Nanobody design against HesB

The target is the Fe-S cluster assembly protein HesB from Chloroflexota.

Target sequence: MSIEVTDNAKMELLKTLERLSLEDGQYLRLTTPPSWTGPGDFGIVLDTEQDFDTKIEFNEQVVLLINEQLLSQYEKVIFDFKETPEGLSFALDIY

Starting nanobody, numbered sequentially along the chain: QVQLQESGGGLVQAGGSLRLSCAASGRTDSIDDMAWFRQTPGKEREFVAAINRAGNFSLYADSVKGRLTISRGNAKNTVSLQMNVLKPDDTAVYYCAAVRDPSSKEYDYWGQGTQVTVSS

The predicted pose of the binder on its target:
Amino acid sequence: MSIEVTDNAKMELLKTLERLSLEDGQYLRLTTPPSWTGPGDFGIVLDTEQDFDTKIEFNEQVVLLINEQLLSQYEKVIFDFKETPEGLSFALDIY
Amino acid sequence: QVQLQESGGGLVQAGGSLRLSCAASGRTDSIDDMAWFRQTPGKEREFVAAINRAGNFSLYADSVKGRLTISRGNAKNTVSLQMNVLKPDDTAVYYCAAVRDPSSKEYDYWGQGTQVTVSS
Repeated sequence: MSIEVTDNAKMELLKTLERLSLEDGQYLRLTTPPSWTGPGDFGIVLDTEQDFDTKIEFNEQVVLLINEQLLSQYEKVIFDFKETPEGLSFALDIY
Repeated sequence: QVQLQESGGGLVQAGGSLRLSCAASGRTDSIDDMAWFRQTPGKEREFVAAINRAGNFSLYADSVKGRLTISRGNAKNTVSLQMNVLKPDDTAVYYCAAVRDPSSKEYDYWGQGTQVTVSS
């Protein structure tokens, strides 16, 4: 089981955090169904740290939380920021 | 320059719904992310929701997730906020905001705000 968060995704996540100026203890979290109830196969939400979160860092900052439960659902996952048919966006590629 | 104009605010009973809209005008071809913020008197402005230019990625404050939905028009110069199951704590002035271009590290453009009042 593996997940990769690309540098492209990390850079865009850091930019997002800079624009929001979140309070201490607030993070971005990658979610998938059934926890994600919005459009598409995944989402990013603001949340507090929970047990069994993996913290993804970029430039010595935590840019994303990924829970162990999400990691256990898939064999290999890549979270990227790239061109998609709908335009430039985050993408979650499952293998 | 870009100007943002909010609409759709008003008075609603708790549990009710409202839909806010924001239209960007002027030199809108480079506007990137758009967002909603809100503010009550005596408090700092609070993030509510954001959406990317493509309209295929959105982000929500924890206090509103599951109740509010942000969406972006096909021309990319409008954004809406569908507000459901409203609570008195949602009473605030709601501001539309936009990022000037992809390289910007802050929201550069702000609307004048629209009042939302939720009565019990």

All structures and outcomes here are computed, so take them as plausible predictions that no experiment has checked.

Variant 1. We change D to I at position 101, in the binder's CDR3, and get a better predicted binder. D101 only grazes the target's R19, and I101 has no lasting partner, so local contacts don't explain the gain. Elsewhere, the binder's N56 and S58 form backbone-to-backbone hydrogen bonds with I44 in a target strand, and N56 settles against the target's F42. Hydrogen bonds from the binder's N52 and N56 to target S89, and from its P102 backbone to target K15, disappear. The benefit may therefore come from how the loops sit. This variant becomes the template on which we build.

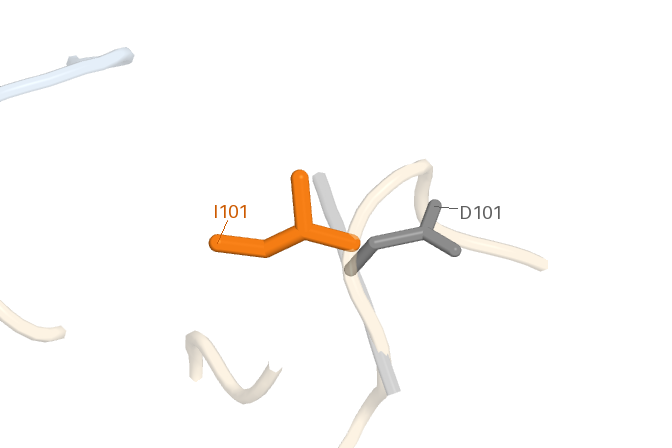
D to I at position 101, with the old binder laid onto the new pose and no target residue near enough to draw; in the close-ups, the old side chain is gray, the new one orange and target residues blue. Each close-up shows one of several predicted models, with close polar atoms joined by dashes; the text counts only contacts that most of the models share.

Variant 2. In CDR2 we change S to A at position 58, and the design ranks worse. The backbone hydrogen bond to the target's I44 is there with either residue, so no lost contact accounts for the drop. Alanine lacks only the serine hydroxyl, which suggests that this small polar group is useful here. We keep S58.

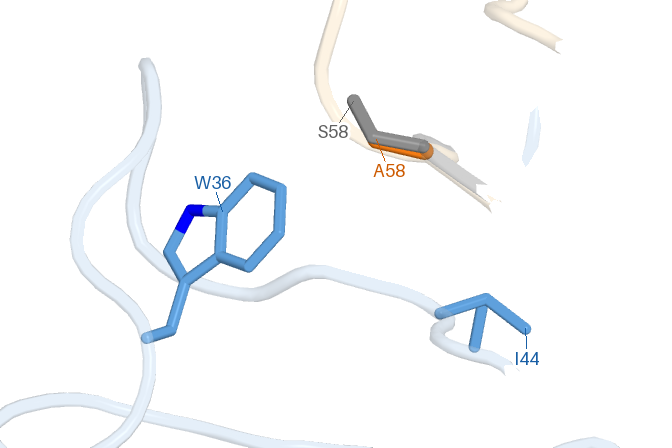
S to A at position 58, shown with target residues W36 and I44.

Variant 3. With G to N at position 55, also in CDR2, computed binding goes down. The glycine just brushes W36 and P39 in a target loop, while the asparagine finds no consistent contact. Glycine can adopt backbone angles that are costly for other residues, and this loop may rely on that freedom. G55 stays.

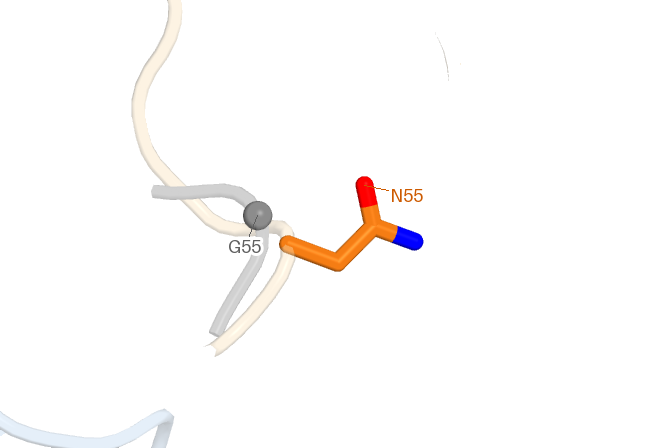
G to N at position 55, with the old binder laid onto the new pose and no target residue within drawing range.

Variant 4. Changing S to I at position 103, in CDR3, gives a far poorer predicted binder. In the template, S103 hydrogen-bonds to E12 and K15 on a target helix, and its backbone also bonds to K15. With isoleucine, the calculation cannot place the binder reliably, so we have no new contacts to read. A branched hydrocarbon with no hydroxyl is probably a bad match for these charged neighbors. We leave the template alone.

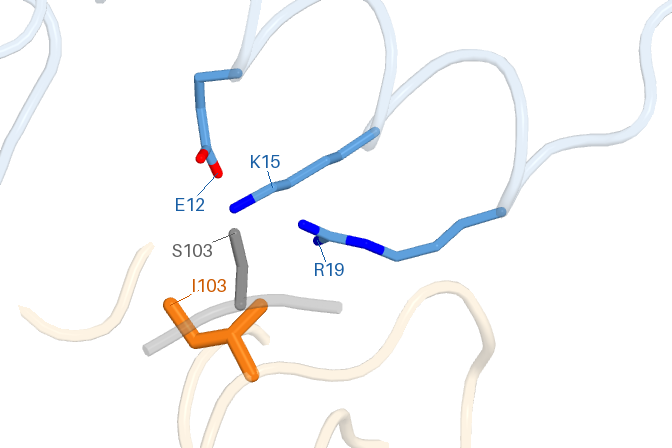
S to I at position 103, with the target's E12, K15 and R19.

Variant 5. Next door, S to T at position 104 leaves the ranking about the same. Both residues hydrogen-bond to the target's R19 through their backbone. That bond needs no particular side chain, which may be why the extra methyl group matters so little. The template keeps its serine.

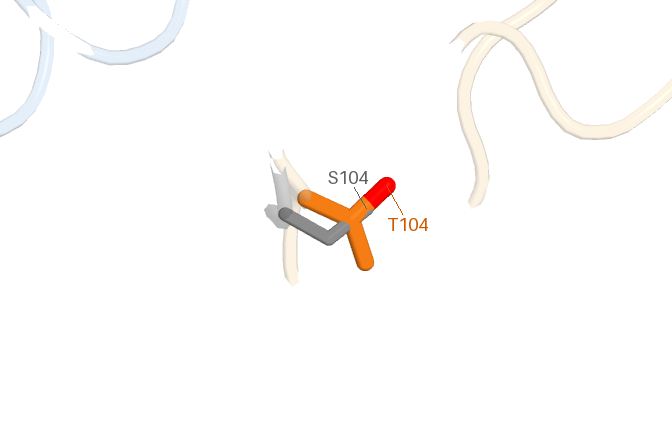
S to T at position 104, where no target residue lies close enough to be drawn.

Variant 6. The change of S to T at position 103 is disfavored by the calculation. Threonine keeps the hydrogen bond to the target's E12 and the backbone bond to its K15, and it also presses against E12. What goes missing is the side-chain bond to K15. Like isoleucine, threonine branches close to the backbone, and that shape may fit poorly here, with the hydroxyl softening the penalty. We stay with S103.

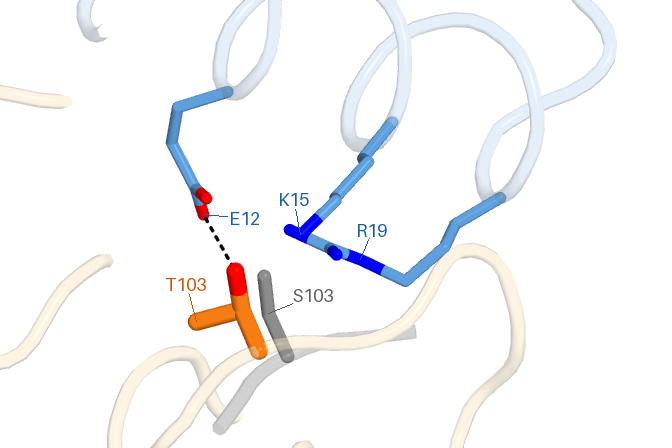
S to T at position 103, beside target residues E12, K15 and R19.

Variant 7. We move to CDR1 for D to E at position 33, and computed binding goes up. Before and after, this residue forms a salt bridge with R19 on the target helix. The charge is the same, but glutamate is longer by a methylene group and may reach the arginine with better geometry. A salt bridge that already exists can thus be worth adjusting. E33 joins I101 in the template.

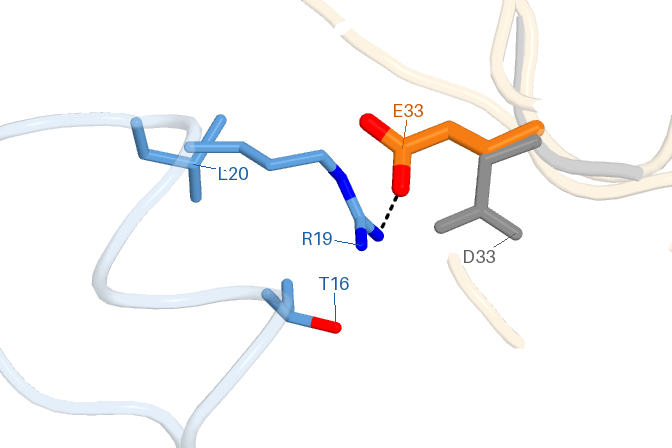
D to E at position 33, with T16, R19 and L20 of the target.

Variant 8. Changing N to S at position 56, in CDR2, makes no real difference to predicted binding. Serine rests against the target's F42 as asparagine does, and keeps the backbone pairing with its I44. Either small polar side chain seems able to support this arrangement. We carry on with N56.

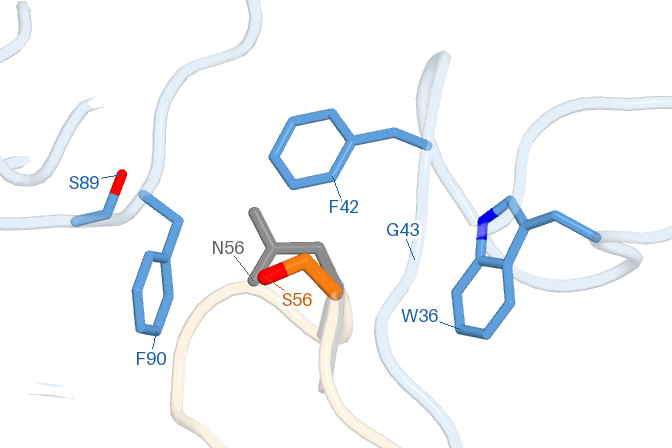
N to S at position 56, among target residues W36, F42, G43, S89 and F90.

Variant 9. With S to F at position 58, we get a poorer predicted binder. In the current template, the serine lies against the target's W36 and pairs with its I44 through the backbone. Phenylalanine keeps both interactions and reaches the target's P39 too, so the contacts alone don't explain the loss. Alanine and phenylalanine differ greatly in size but both lack the hydroxyl, which again hints at a preference for a polar group. S58 remains.

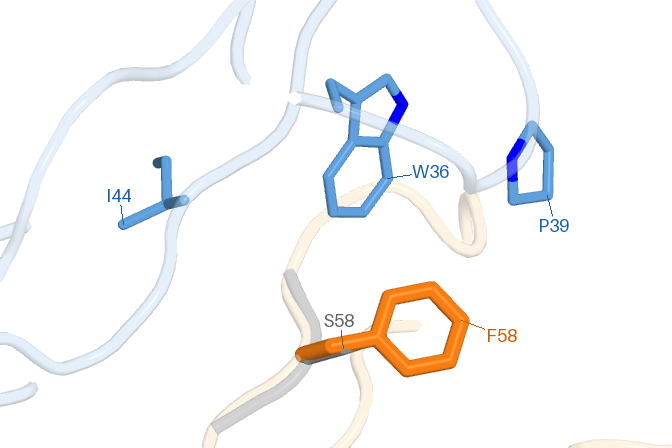
S to F at position 58, shown with the target's W36, P39 and I44.

Variant 10. The change of L to R at position 59, in CDR2, ranks far worse. The leucine nestles among L28, I44, V45 and L46, a hydrophobic patch on the target's strands. With arginine there, no dependable model of the complex emerges. The likely reason is that a long, charged side chain would have to shed water with no opposite charge in the patch to compensate. We hold on to L59.

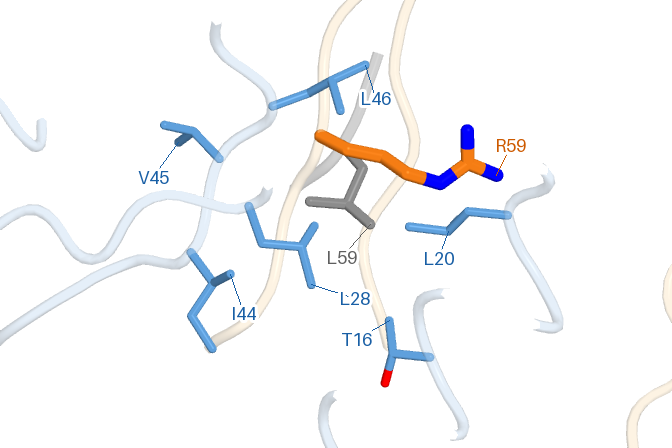
L to R at position 59, with target residues T16, L20, L28, I44, V45 and L46.

Variant 11. We try S to D at position 103, and the ranking is essentially unchanged. The serine's hydrogen bond to target E12 and backbone bond to target K15 give way to a salt bridge with K15. The binder also shifts: its N52 and N56 bond to target S89, and its A54 meets target E86. Its N56 loses the target's F42 and I44, and its D32 moves away from the like-charged E12. These trades appear to cancel, and they suggest that position 103 tolerates a short polar residue without an early branch. The template retains serine.

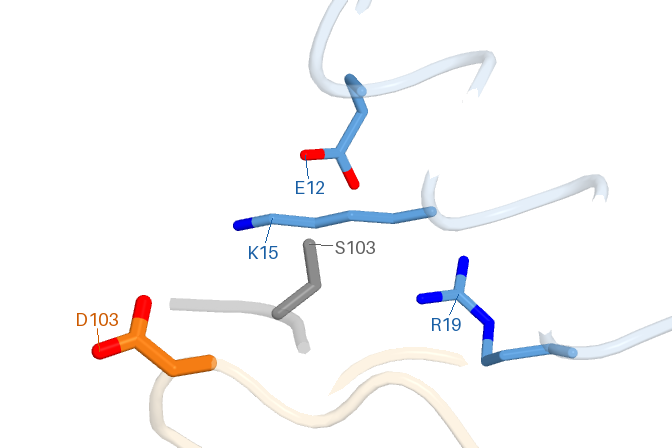
S to D at position 103, next to the target's E12, K15 and R19.

Variant 12. For A to S at position 54, in CDR2, computed binding holds about level. Alanine is only in marginal contact with the target's S89, and serine is just as marginal with its P39. The position seems to lie at the rim of the interface, where the added hydroxyl finds little to do. We keep alanine.

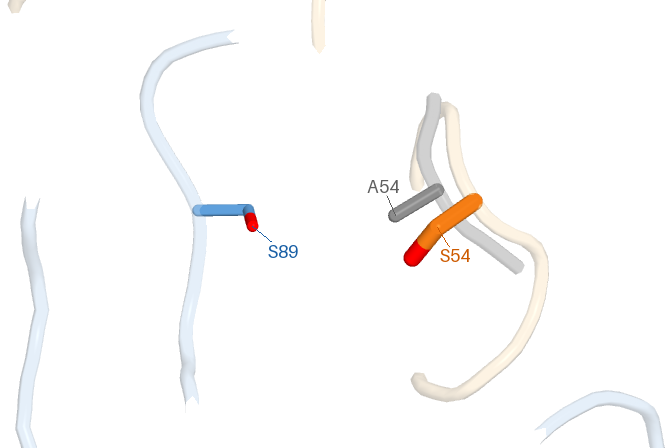
A to S at position 54, with target residue S89.

Variant 13. Changing V to D at position 99, in CDR3, makes the design rank worse. Valine lies against the target's R19, and aspartate turns that contact into a salt bridge. But the binder moves, and its N56 loses both target F42 and the backbone pairing with target I44. Its N52, A54 and F57 pick up the target's S89, E86 and F42, respectively, and its D32 leaves target E12. Since the binder's E33 already pairs with R19 in the template, another acid may be worth less than valine's nonpolar contact. V99 stays.

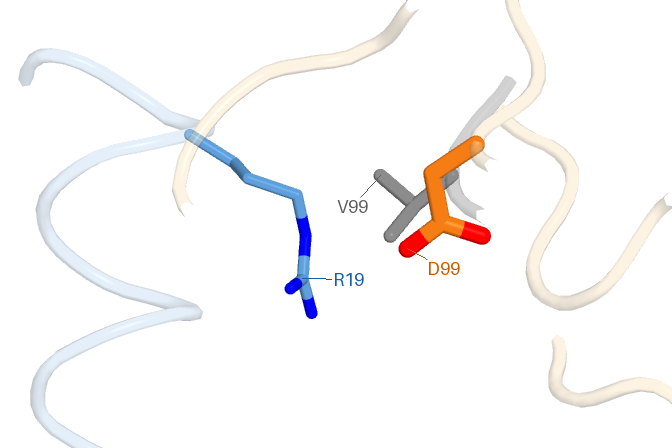
V to D at position 99, shown with the target's R19.

Variant 14. The calculation is largely indifferent to S to Y at position 104. The backbone bond to the target's R19 survives, although the binder sits differently. Its N52 and N56 bond to target S89, and its F57 meets target F42, while N56 gives up F42 and I44 and its D32 parts from target E12. A similar shift accompanies the drop in variant 13, so that movement alone is a poor guide to the outcome. We keep S104.

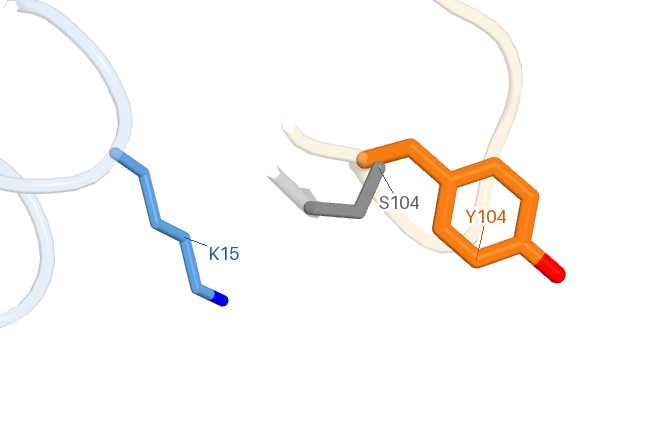
S to Y at position 104, with K15 of the target.

Variant 15. In CDR2 we change F to L at position 57, and the result is a far better predicted binder. Phenylalanine touches both T16 on the target helix and I44 on the target strand, whereas leucine touches only I44. The neighboring binder residue N56 regains its hydrogen bond to target S89, this time while keeping its pairing with I44. The smaller, more flexible leucine probably fits more easily between helix and strand and lets the loop settle. L57 enters the template alongside E33 and I101.

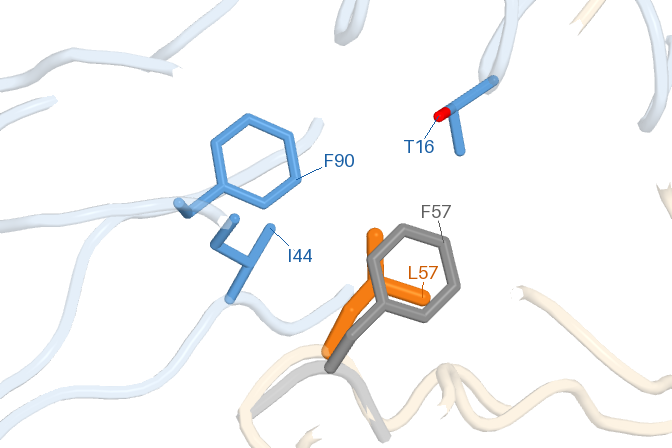
F to L at position 57, with target residues T16, I44 and F90.

Variant 16. With V to K at position 99, computed binding goes down sharply. Valine's close contact with the target's R19 dwindles to a glancing one. The binder also loses the bond from N56 to target S89 and the backbone bond from S103 to target K15, though its D32 is no longer near target E12. Lysine beside arginine is likely to be repelled. With both charges disfavored, a compact nonpolar residue looks best suited to this spot, and we keep valine.

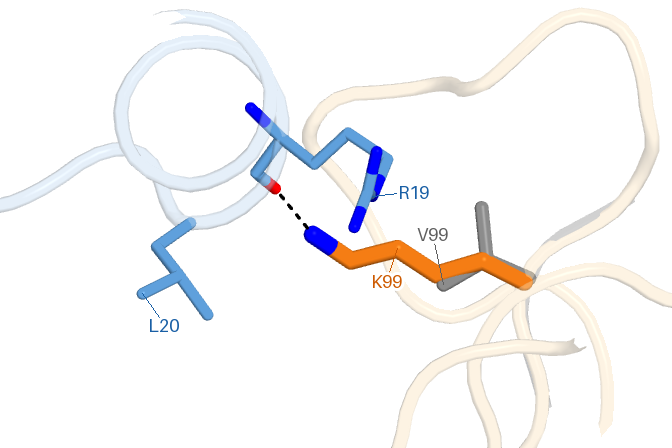
V to K at position 99, with the old binder laid onto the new pose and the target's R19 and L20 drawn.

Variant 17. Y to E at position 107, in CDR3, yields a poorer predicted binder. The tyrosine leans on the target's R19, while the glutamate makes no persistent contact, despite its complementary charge. Elsewhere, the binder's E33 gains a hydrogen bond to target T16 and its I101 reaches target L88, but its N56 lets go of target S89 and its S103 of target E12 and K15. An aromatic ring offers arginine a broad surface, and that may help hold CDR3 in place. Y107 is retained.

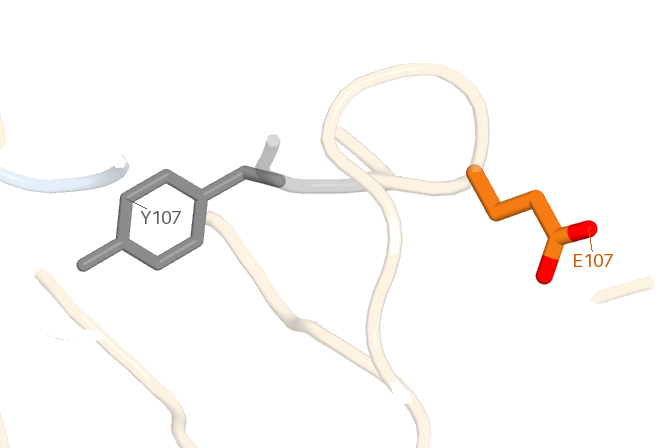
Y to E at position 107, with the old binder laid onto the new pose and no target residue near enough to show.

Variant 18. We change S to R at position 104, and the design ranks about where it did. The backbone bond to the target's R19 persists, and the binder's framework residue F47 gains a contact with target L46. Threonine, tyrosine and arginine are all tolerated here, as we would expect if the backbone does the work. The template is unchanged.

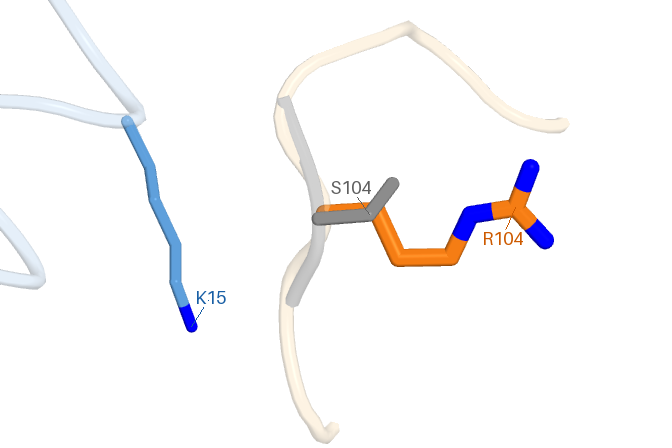
S to R at position 104, shown with target residue K15.

The best design overall is variant 15, which carries D to E at position 33, F to L at position 57 and D to I at position 101. It ranks far better than the starting nanobody, and its interface is modelled with confidence.

Final sequence: QVQLQESGGGLVQAGGSLRLSCAASGRTDSIDEMAWFRQTPGKEREFVAAINRAGNLSLYADSVKGRLTISRGNAKNTVSLQMNVLKPDDTAVYYCAAVRIPSSKEYDYWGQGTQVTVSS

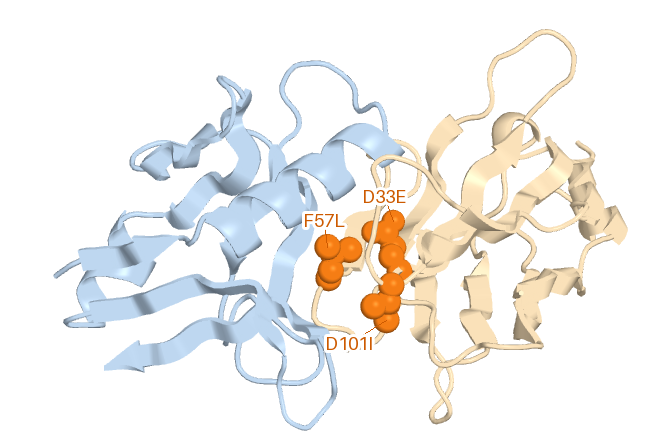
The whole final complex, with the target in pale blue, the binder in pale orange and the side chains that differ from the start as orange spheres.

So what does this target want from a binder? Along its strands, the predictions favor a CDR2 that pairs with target I44 through the backbone at binder positions 56 and 58. They favor leucine at 59 for the hydrophobic patch, leucine over phenylalanine at 57, glycine at 55, serine at 58 and a small polar residue at 56.

On the helix, the target's R19 is the hub. The predictions favor meeting it with glutamate at binder position 33, valine at 99, tyrosine at 107 and the backbone of 104, whose side chain can vary widely. Facing the target's E12 and K15, binder position 103 does best with serine or aspartate. Isoleucine is favored over aspartate at 101, apparently for indirect reasons. The final model also has the binder's F47 against target L20, its K65 bonded to the backbone of target L46 and its K105 in a salt bridge with target E18, though no variant tests these.

The calculation argues against arginine at binder position 59, either charge at 99, isoleucine or threonine at 103, and trading the ring at 107 for an acid. An extra contact or salt bridge is not enough by itself, and the largest predicted gain comes from making a hydrophobic side chain smaller.